# Mutating an antibody against a Parcubacteria peptidase domain

The target was the peptidase A2 domain-containing protein from the Parcubacteria group.

Target sequence, possibly a single domain: MKFEYTSVFGTNAKGRLIKRPLVELELIGKRKNLKALGLLDSGADTTMMNLEYAKALDISLDTEKQKEYIGIGGARIPCFLSLITLKVKHFEKPITTAVAFIDSPSVDILLGQEDFFERFRVKFEKDHDVFELSPSPKVRD

Starting antibody Fv, with heavy and light chains each numbered sequentially: VH: EVQLVESGGGLVQPGGSLRLSCAASGFIVISYDTSWVRQAPGKGLEWVATIIGLGGSTYYLDSVKGRFTISRDSSKNTLYLQMNSLRAEDTAVYYCAPEFENFLLYWGQGTLVTVSS VL: DIQMTQSPSSLSASVGDRVTITCKASQNIKNALAWYQQKPGKAPKTLIYLAYRLETGVPSRFSGSGSGTDFTLTISSLQPEDFATYFCLQGYRPPSTFGQGTKVEIK

Backbone model:
Amino acid sequence: MKFEYTSVFGTNAKGRLIKRPLVELELIGKRKNLKALGLLDSGADTTMMNLEYAKALDISLDTEKQKEYIGIGGARIPCFLSLITLKVKHFEKPITTAVAFIDSPSVDILLGQEDFFERFRVKFEKDHDVFELSPSPKVRD
Amino acid sequence: EVQLVESGGGLVQPGGSLRLSCAASGFIVISYDTSWVRQAPGKGLEWVATIIGLGGSTYYLDSVKGRFTISRDSSKNTLYLQMNSLRAEDTAVYYCAPEFENFLLYWGQGTLVTVSS
Amino acid sequence: DIQMTQSPSSLSASVGDRVTITCKASQNIKNALAWYQQKPGKAPKTLIYLAYRLETGVPSRFSGSGSGTDFTLTISSLQPEDFATYFCLQGYRPPSTFGQGTKVEIK
């Protein structure tokens, strides 16, 4: 399944248009499902979400299970490990994934290697401003 | 389903202020770049302002910079447009529209702002 | 910013006519163009995105074509409910910018 890269406000250092591989997700909440955008990040081990997404989904976070994430530059950032169920646009099967909810203004939704990249083959065709998702042949339900 | 409900429009004198609200449902407002777009009576559509999803950088049409402020409240899933120093040329129906797949695919019904002596 | 120029600004046509509306971008926008229909007092409704992809629920008499800088919306057989204003939008580079609109009147 092919998706368009998303154009972002601003320009890169060369004054050129910035495009990112964002995919639309349906986050499965207690009362309603909510649409959100996730960045495909093959460099992330675990899927990460801003803490605001836990609030939006009414997910209770256990303060006794608070951990620290070591960010770029060695910063210690509070995070809360949880589970979330999501559907990727155009794919009917939900995915339940481990998620780190992170209190950082630089984190939105980063789709990581654990759970997400285990379930999808991803082909980036940046020269055509598209990327392709297909289910992995090794997917267990 | 995605729904947007604009409110807060009305009649105001030049130099006055209004705050528009856009209540969003079906999507998480901090995940999407969301814009205010206006349409003067009998005229075309004009982009006014955008707030970037997470991080909240803001961008404005030159003629409204310094007078209008776009903001949001993530706990209420609501977008705002604070309009100060209003001018007759700001008279329009104001829509909020999130950006899906590089386009403004969903629109509310709009709220009318009339700036008149 | 990318300027979008529509033509004509208005037209009158009869039911059953083929109607063509054009949109020209000031620079190459690839296929990043959408077409909207707006009826009086109503919000815009998406007809076509990515130059040629029909939105769900839009009648097949609507079609889009073009790439680069020149784009066309075609209504193959005009119906009474197609009385509206039509406009294009580029989705290539923020901010999104609009054509000035084309008013279609039924004779």

Every structure and outcome here was computed rather than measured at the bench.

## The CDR3 loops and their neighbors

The first trial changed heavy asparagine 102 to leucine, which was predicted to diminish binding sharply. In CDR-H3, Asn102 had hydrogen-bonded to the backbone of target Tyr5 and Ser7 and rested against Thr6. A leucine side chain cannot make those bonds, and the variant had no reliable pose, suggesting that nothing in this setting made up for them.

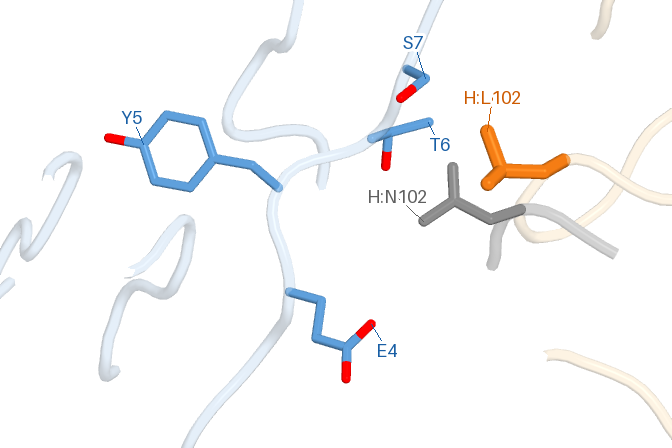
Heavy asparagine 102 to leucine beside target Tyr5, Thr6 and Ser7, with the old side chain gray, the new one orange and target residues blue. Each close-up shows one of several predicted models, with close polar atoms joined by dashes; the text follows the consensus of the predictions, so the two can differ.

Light asparagine 31 to aspartate, in CDR-L1, was computed to be strongly unfavorable. The mutation added a negative charge, but neither residue touched the target consistently, so the contacts did not explain the loss.

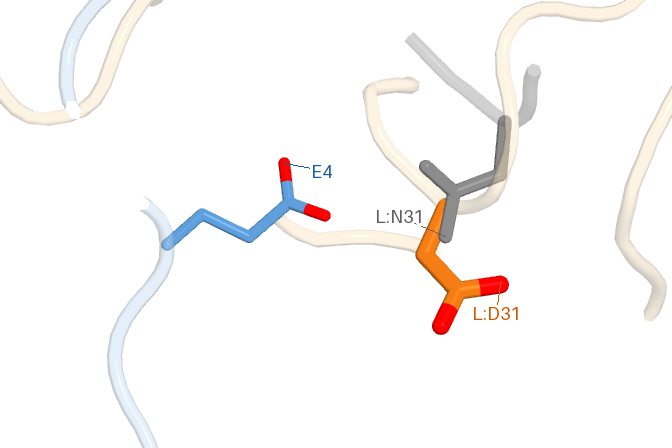
Light asparagine 31 to aspartate, with target Glu4.

With heavy isoleucine 28 to methionine, predicted affinity was lower. Both versions of this CDR-H1 residue nestled against target Leu34, Tyr53 and Ala56 and formed a backbone hydrogen bond with Lys35. However, heavy Ser31 lost its packing against target Tyr53, and heavy Ser74 its hydrogen bond to target Glu52. The longer, more flexible methionine may have unsettled its surroundings.

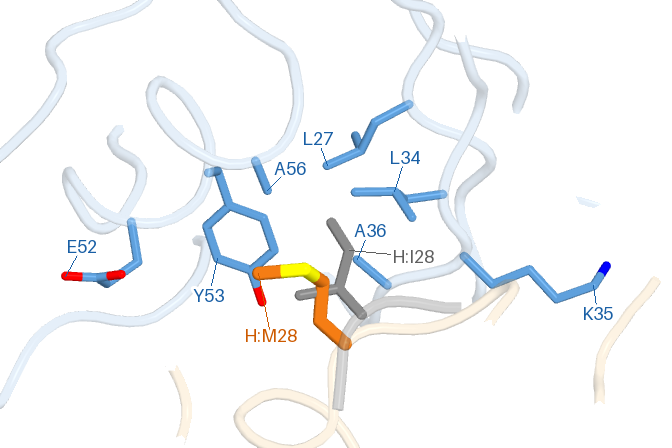
Heavy isoleucine 28 to methionine among target Leu34, Lys35, Tyr53 and Ala56.

The next trial combined heavy tyrosine 59 to isoleucine, heavy glutamate 101 to leucine and light proline 94 to leucine, and predicted affinity was much lower. Heavy position 59 lost contact with target Phe9, while heavy position 101 traded a salt bridge to target Lys89 for packing against Thr6 and Glu24. Light Leu94 kept proline's contact with target Phe9 but not with Ser7 or Val8. The pose also shifted, and no single mutation could be blamed.

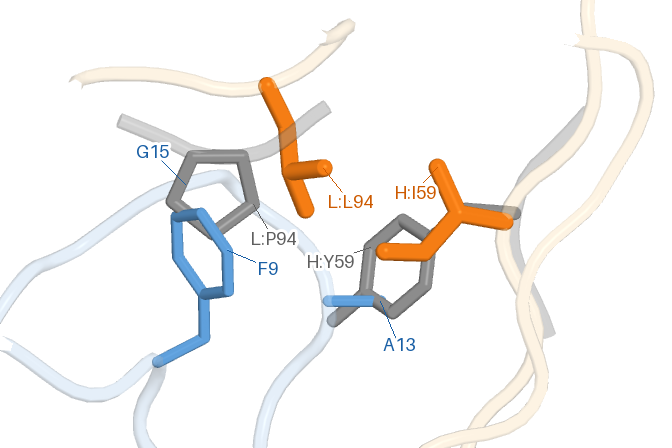
Light proline 94 to leucine and heavy tyrosine 59 to isoleucine near target Phe9, with the old binder overlaid on the new pose.

Light glycine 91 to alanine, in CDR-L3, was predicted to diminish binding greatly. Glycine had only grazed target Ser7, yet the variant could not be placed reliably. Such a faint contact offered little explanation.

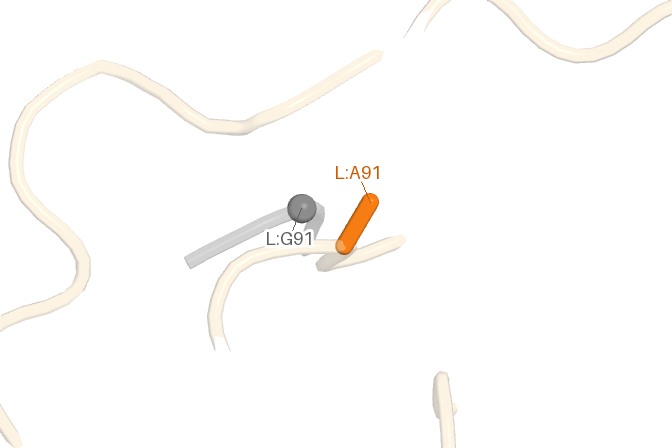
Light glycine 91 to alanine, with the variant overlaid on the earlier pose.

Together, heavy phenylalanine 100 to tyrosine, heavy glutamate 101 to tyrosine and light proline 94 to tryptophan were computed to be highly unfavorable. The original residues had met target Glu24, Lys89 and the Ser7 to Phe9 stretch, respectively. The added aromatic bulk may have been hard to fit, but the pose was too uncertain to tell.

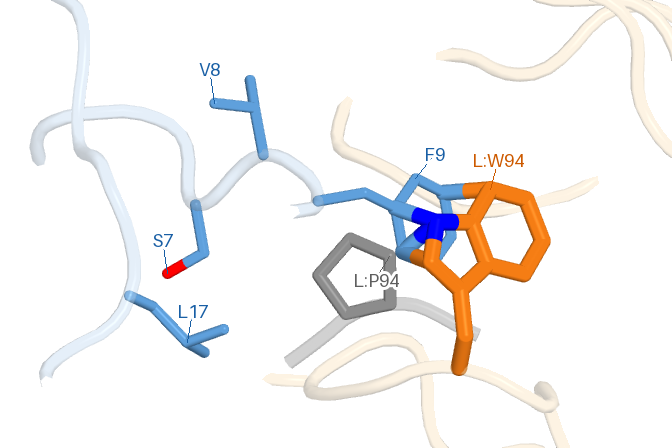
Light proline 94 to tryptophan beside target Ser7, Val8, Phe9 and Leu17.

Heavy glycine 26 to tryptophan, heavy asparagine 102 to leucine and light proline 94 to isoleucine gave far lower predicted affinity. Heavy Gly26 had bonded backbone to backbone with target Lys35, while the other two residues had held the target's Tyr5 to Phe9 loop. No dependable pose emerged to show what their replacements did.

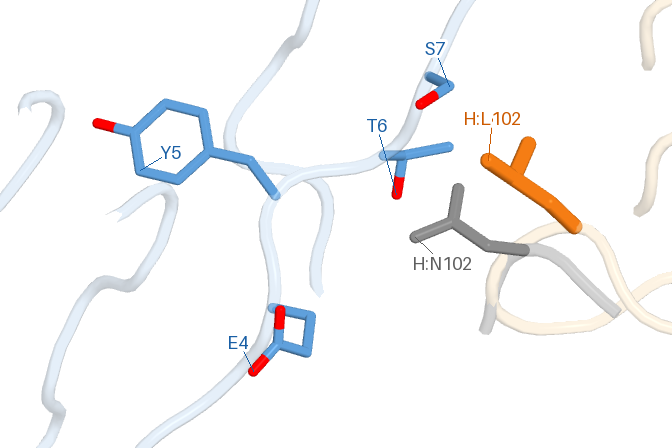
Heavy asparagine 102 to leucine near target Tyr5, Thr6 and Ser7, with the variant overlaid on the earlier pose.

A trial of heavy serine 31 to methionine, tyrosine 59 to tryptophan and phenylalanine 100 to histidine was predicted to diminish binding severely. Heavy Ser31 had hydrogen-bonded to target Tyr53 and the Leu37 backbone, while heavy Tyr59 and Phe100 had touched target Phe9 and Glu24, respectively. Losing serine's small, polar side chain may have contributed, though the new pose was unresolved.

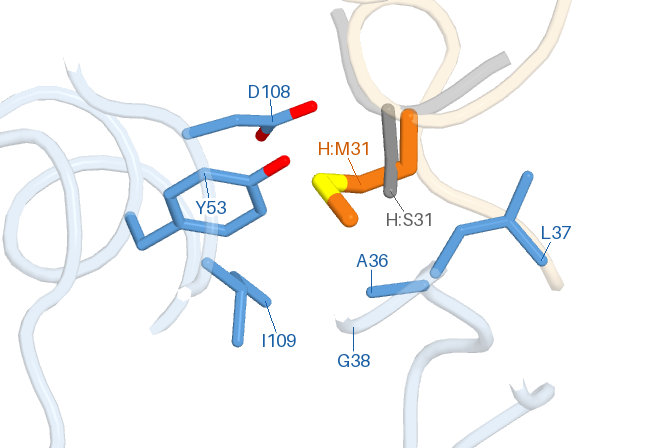
Heavy serine 31 to methionine near target Ala36, Leu37 and Tyr53, with the variant overlaid on the earlier pose.

Heavy phenylalanine 100 to tyrosine, glutamate 101 to asparagine and asparagine 102 to leucine were jointly predicted to boost binding, and this variant replaced the starting design as the baseline. In a shifted pose, heavy Tyr100 left target Glu24 to hydrogen-bond with Thr6 and lean on Leu37. Heavy Asn101 lacked the old salt bridge but bonded to the backbone of target Ser7, and heavy Leu102 lay against target Ser7, Val8, Phe9 and Leu17.

That leucine had been strongly unfavorable alone. Plausibly, heavy Asn101 took over the backbone-bonding role, freeing its neighbor to cover a hydrophobic patch.

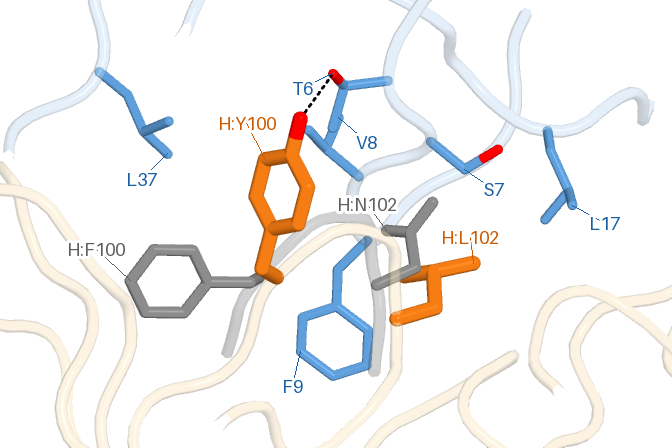
Heavy asparagine 102 to leucine and phenylalanine 100 to tyrosine near target Thr6, Phe9, Leu17 and Leu37, with the old binder overlaid on the new pose.

## CDR-H2 and the surroundings of target Phe9

Heavy leucine 54 to isoleucine came with light arginine 53 to lysine, glycine 91 to alanine and arginine 93 to threonine. The set was computed to be favorable, and all four entered the baseline. Heavy Ile54 kept target Asn50, Pro105 and Asp108 but released Val107, and light Lys53 preserved a salt bridge to target Glu4. Light positions 91 and 93 still only brushed target Phe9.

Elsewhere, heavy Ile52 gained contact with target Phe9, and light Ala32 with target Leu17. This hydrophobic packing may explain the gain, though no mutation was isolated. Light Ala91, costly earlier, was tolerated in this company.

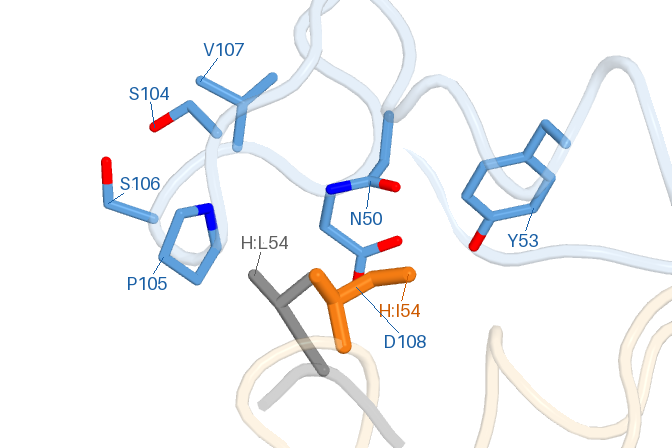
Heavy leucine 54 to isoleucine among target Asn50, Pro105, Val107 and Asp108.

After heavy isoleucine 30 to leucine, heavy tyrosine 59 to tryptophan and light threonine 93 to glutamate, predicted affinity was far lower. Heavy position 30 still met target Glu52 and Tyr53, heavy position 59 still had no lasting contact, and light position 93 still skimmed target Phe9. But the packing just gained by heavy Ile52 and light Ala32 disappeared, hinting at an indirect cost.

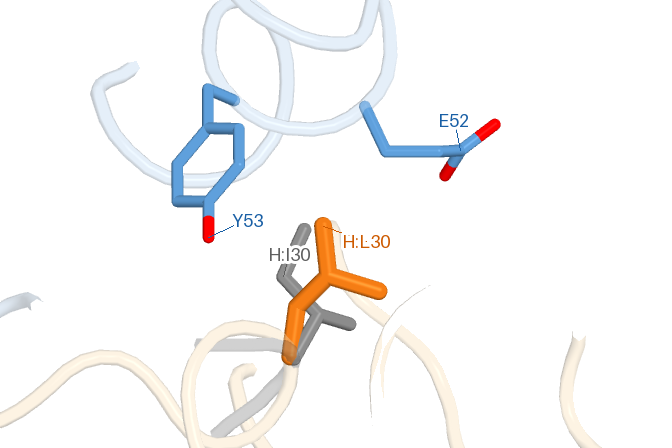
Heavy isoleucine 30 to leucine beside target Glu52 and Tyr53.

Heavy glutamate 99 to methionine, in CDR-H3, was predicted to boost binding and joined the baseline. Glutamate had made no consistent contact in the preceding baseline, whereas methionine settled against target Phe9. A flexible, nonpolar side chain probably suited that aromatic ring better than a charged one.

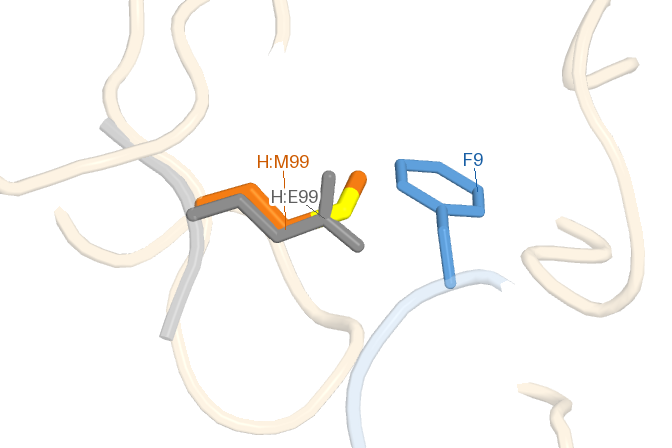
Heavy glutamate 99 to methionine beside target Phe9.

## The CDR1 loops and nearby positions

Changing heavy isoleucine 28 to arginine, tyrosine 32 to leucine and isoleucine 54 to methionine was computed to be very unfavorable. Heavy Arg28 formed a salt bridge with target Glu52, but sat near the like-charged Lys32 and lost the backbone bond to Lys35. Heavy Leu32 scarcely reached target Leu37, where tyrosine had packed, and heavy Met54 exchanged target Asn50 and Pro105 for Ser106 and Val107. Heavy Ser31 also lost its bond to target Leu37, suggesting that CDR-H1 had loosened from the strand.

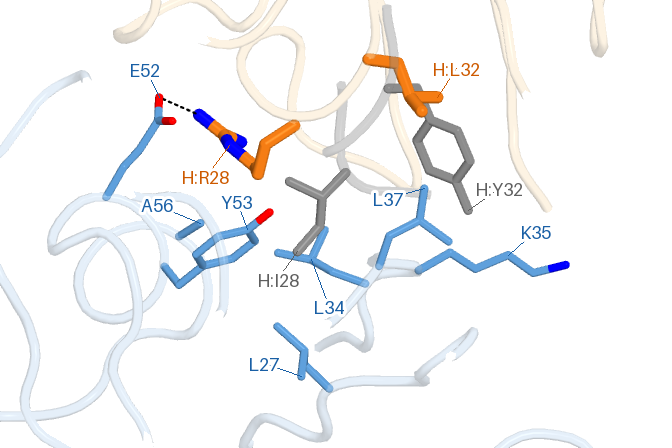
Heavy isoleucine 28 to arginine and tyrosine 32 to leucine near target Lys35, Leu37, Glu52 and Tyr53.

Light asparagine 31 to aspartate, tried again on this baseline, left predicted affinity essentially unchanged and was not kept. Either residue made only glancing contact with target Leu17. The earlier penalty apparently depended on the surrounding design.

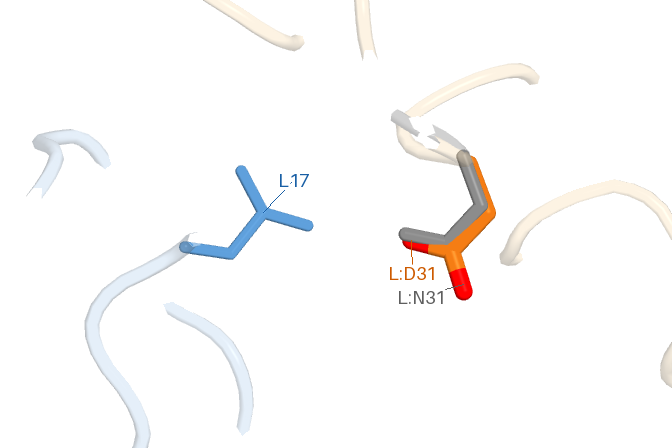
Light asparagine 31 to aspartate, with target Leu17.

Heavy phenylalanine 27 to tyrosine, isoleucine 28 to leucine, isoleucine 52 to leucine and leucine 102 to arginine were together predicted to diminish binding steeply. Heavy Tyr27 and Leu52 retained contact with target Lys35 and Phe9, respectively, and heavy Arg102 kept leucine's partners while adding bonds to the backbone of target Ser7 and Val8. Heavy Leu28, however, reached target Glu52 while losing Ala56, Leu57 and the Lys35 backbone bond. A disturbed CDR-H1 was again a possible cause, though the mutations were not separated.

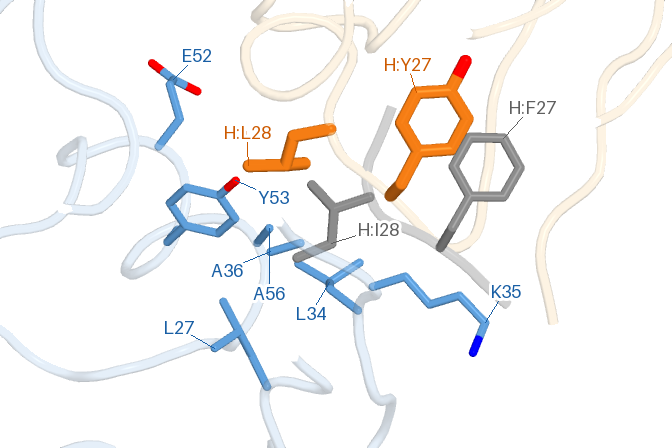
Heavy isoleucine 28 to leucine and phenylalanine 27 to tyrosine near target Leu34, Lys35, Tyr53 and Ala56.

## The whole interface

The best design carried heavy Ile54, Met99, Tyr100, Asn101 and Leu102 with light Lys53, Ala91 and Thr93. Its predicted affinity was far higher than the starting design's, and its interface was modelled with confidence.

Final sequence: VH: EVQLVESGGGLVQPGGSLRLSCAASGFIVISYDTSWVRQAPGKGLEWVATIIGIGGSTYYLDSVKGRFTISRDSSKNTLYLQMNSLRAEDTAVYYCAPMYNLFLLYWGQGTLVTVSS VL: DIQMTQSPSSLSASVGDRVTITCKASQNIKNALAWYQQKPGKAPKTLIYLAYKLETGVPSRFSGSGSGTDFTLTISSLQPEDFATYFCLQAYTPPSTFGQGTKVEIK

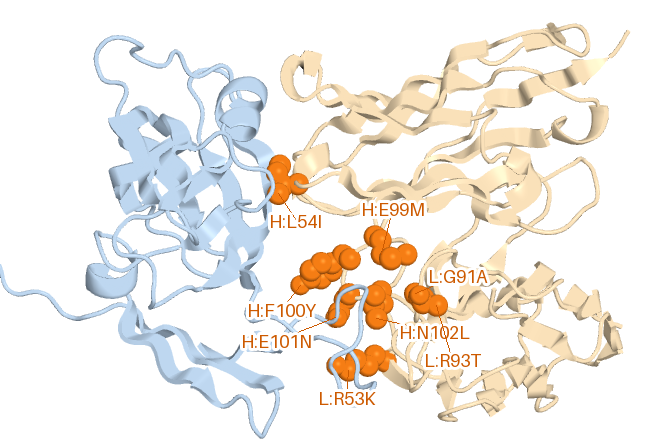
The final complex, with the target pale blue, the binder pale orange and side chains that differ from the start as orange spheres.

The predictions favored hydrophobic cover for target Phe9 and Leu17, supplied by heavy Ile52, Met99 and Leu102 and light Ala32, Tyr92 and Pro94. Beside that patch, the favored design had aromatic heavy Tyr100 against target Thr6, Glu24 and Leu37, and polar heavy Asn101 bonded to the target Ser7 backbone. Positive light Lys53 paired with target Glu4, and aliphatic heavy Ile54 lay against target Pro105.

Along the target's Leu34 to Leu37 strand and neighboring helix, the predictions favored leaving heavy CDR-H1 intact: Gly26 and branched Ile28 for backbone bonding, Ile28 and Ile30 for helix packing, small Ser31 for hydrogen bonds and aromatic Tyr32 for strand contact. They disfavored every variant that altered this loop, heavy Tyr59 or light Pro94, although most of those mutations came in groups. They also argued against removing CDR-H3's hydrogen bonding to the target backbone unless a neighboring residue could take it over.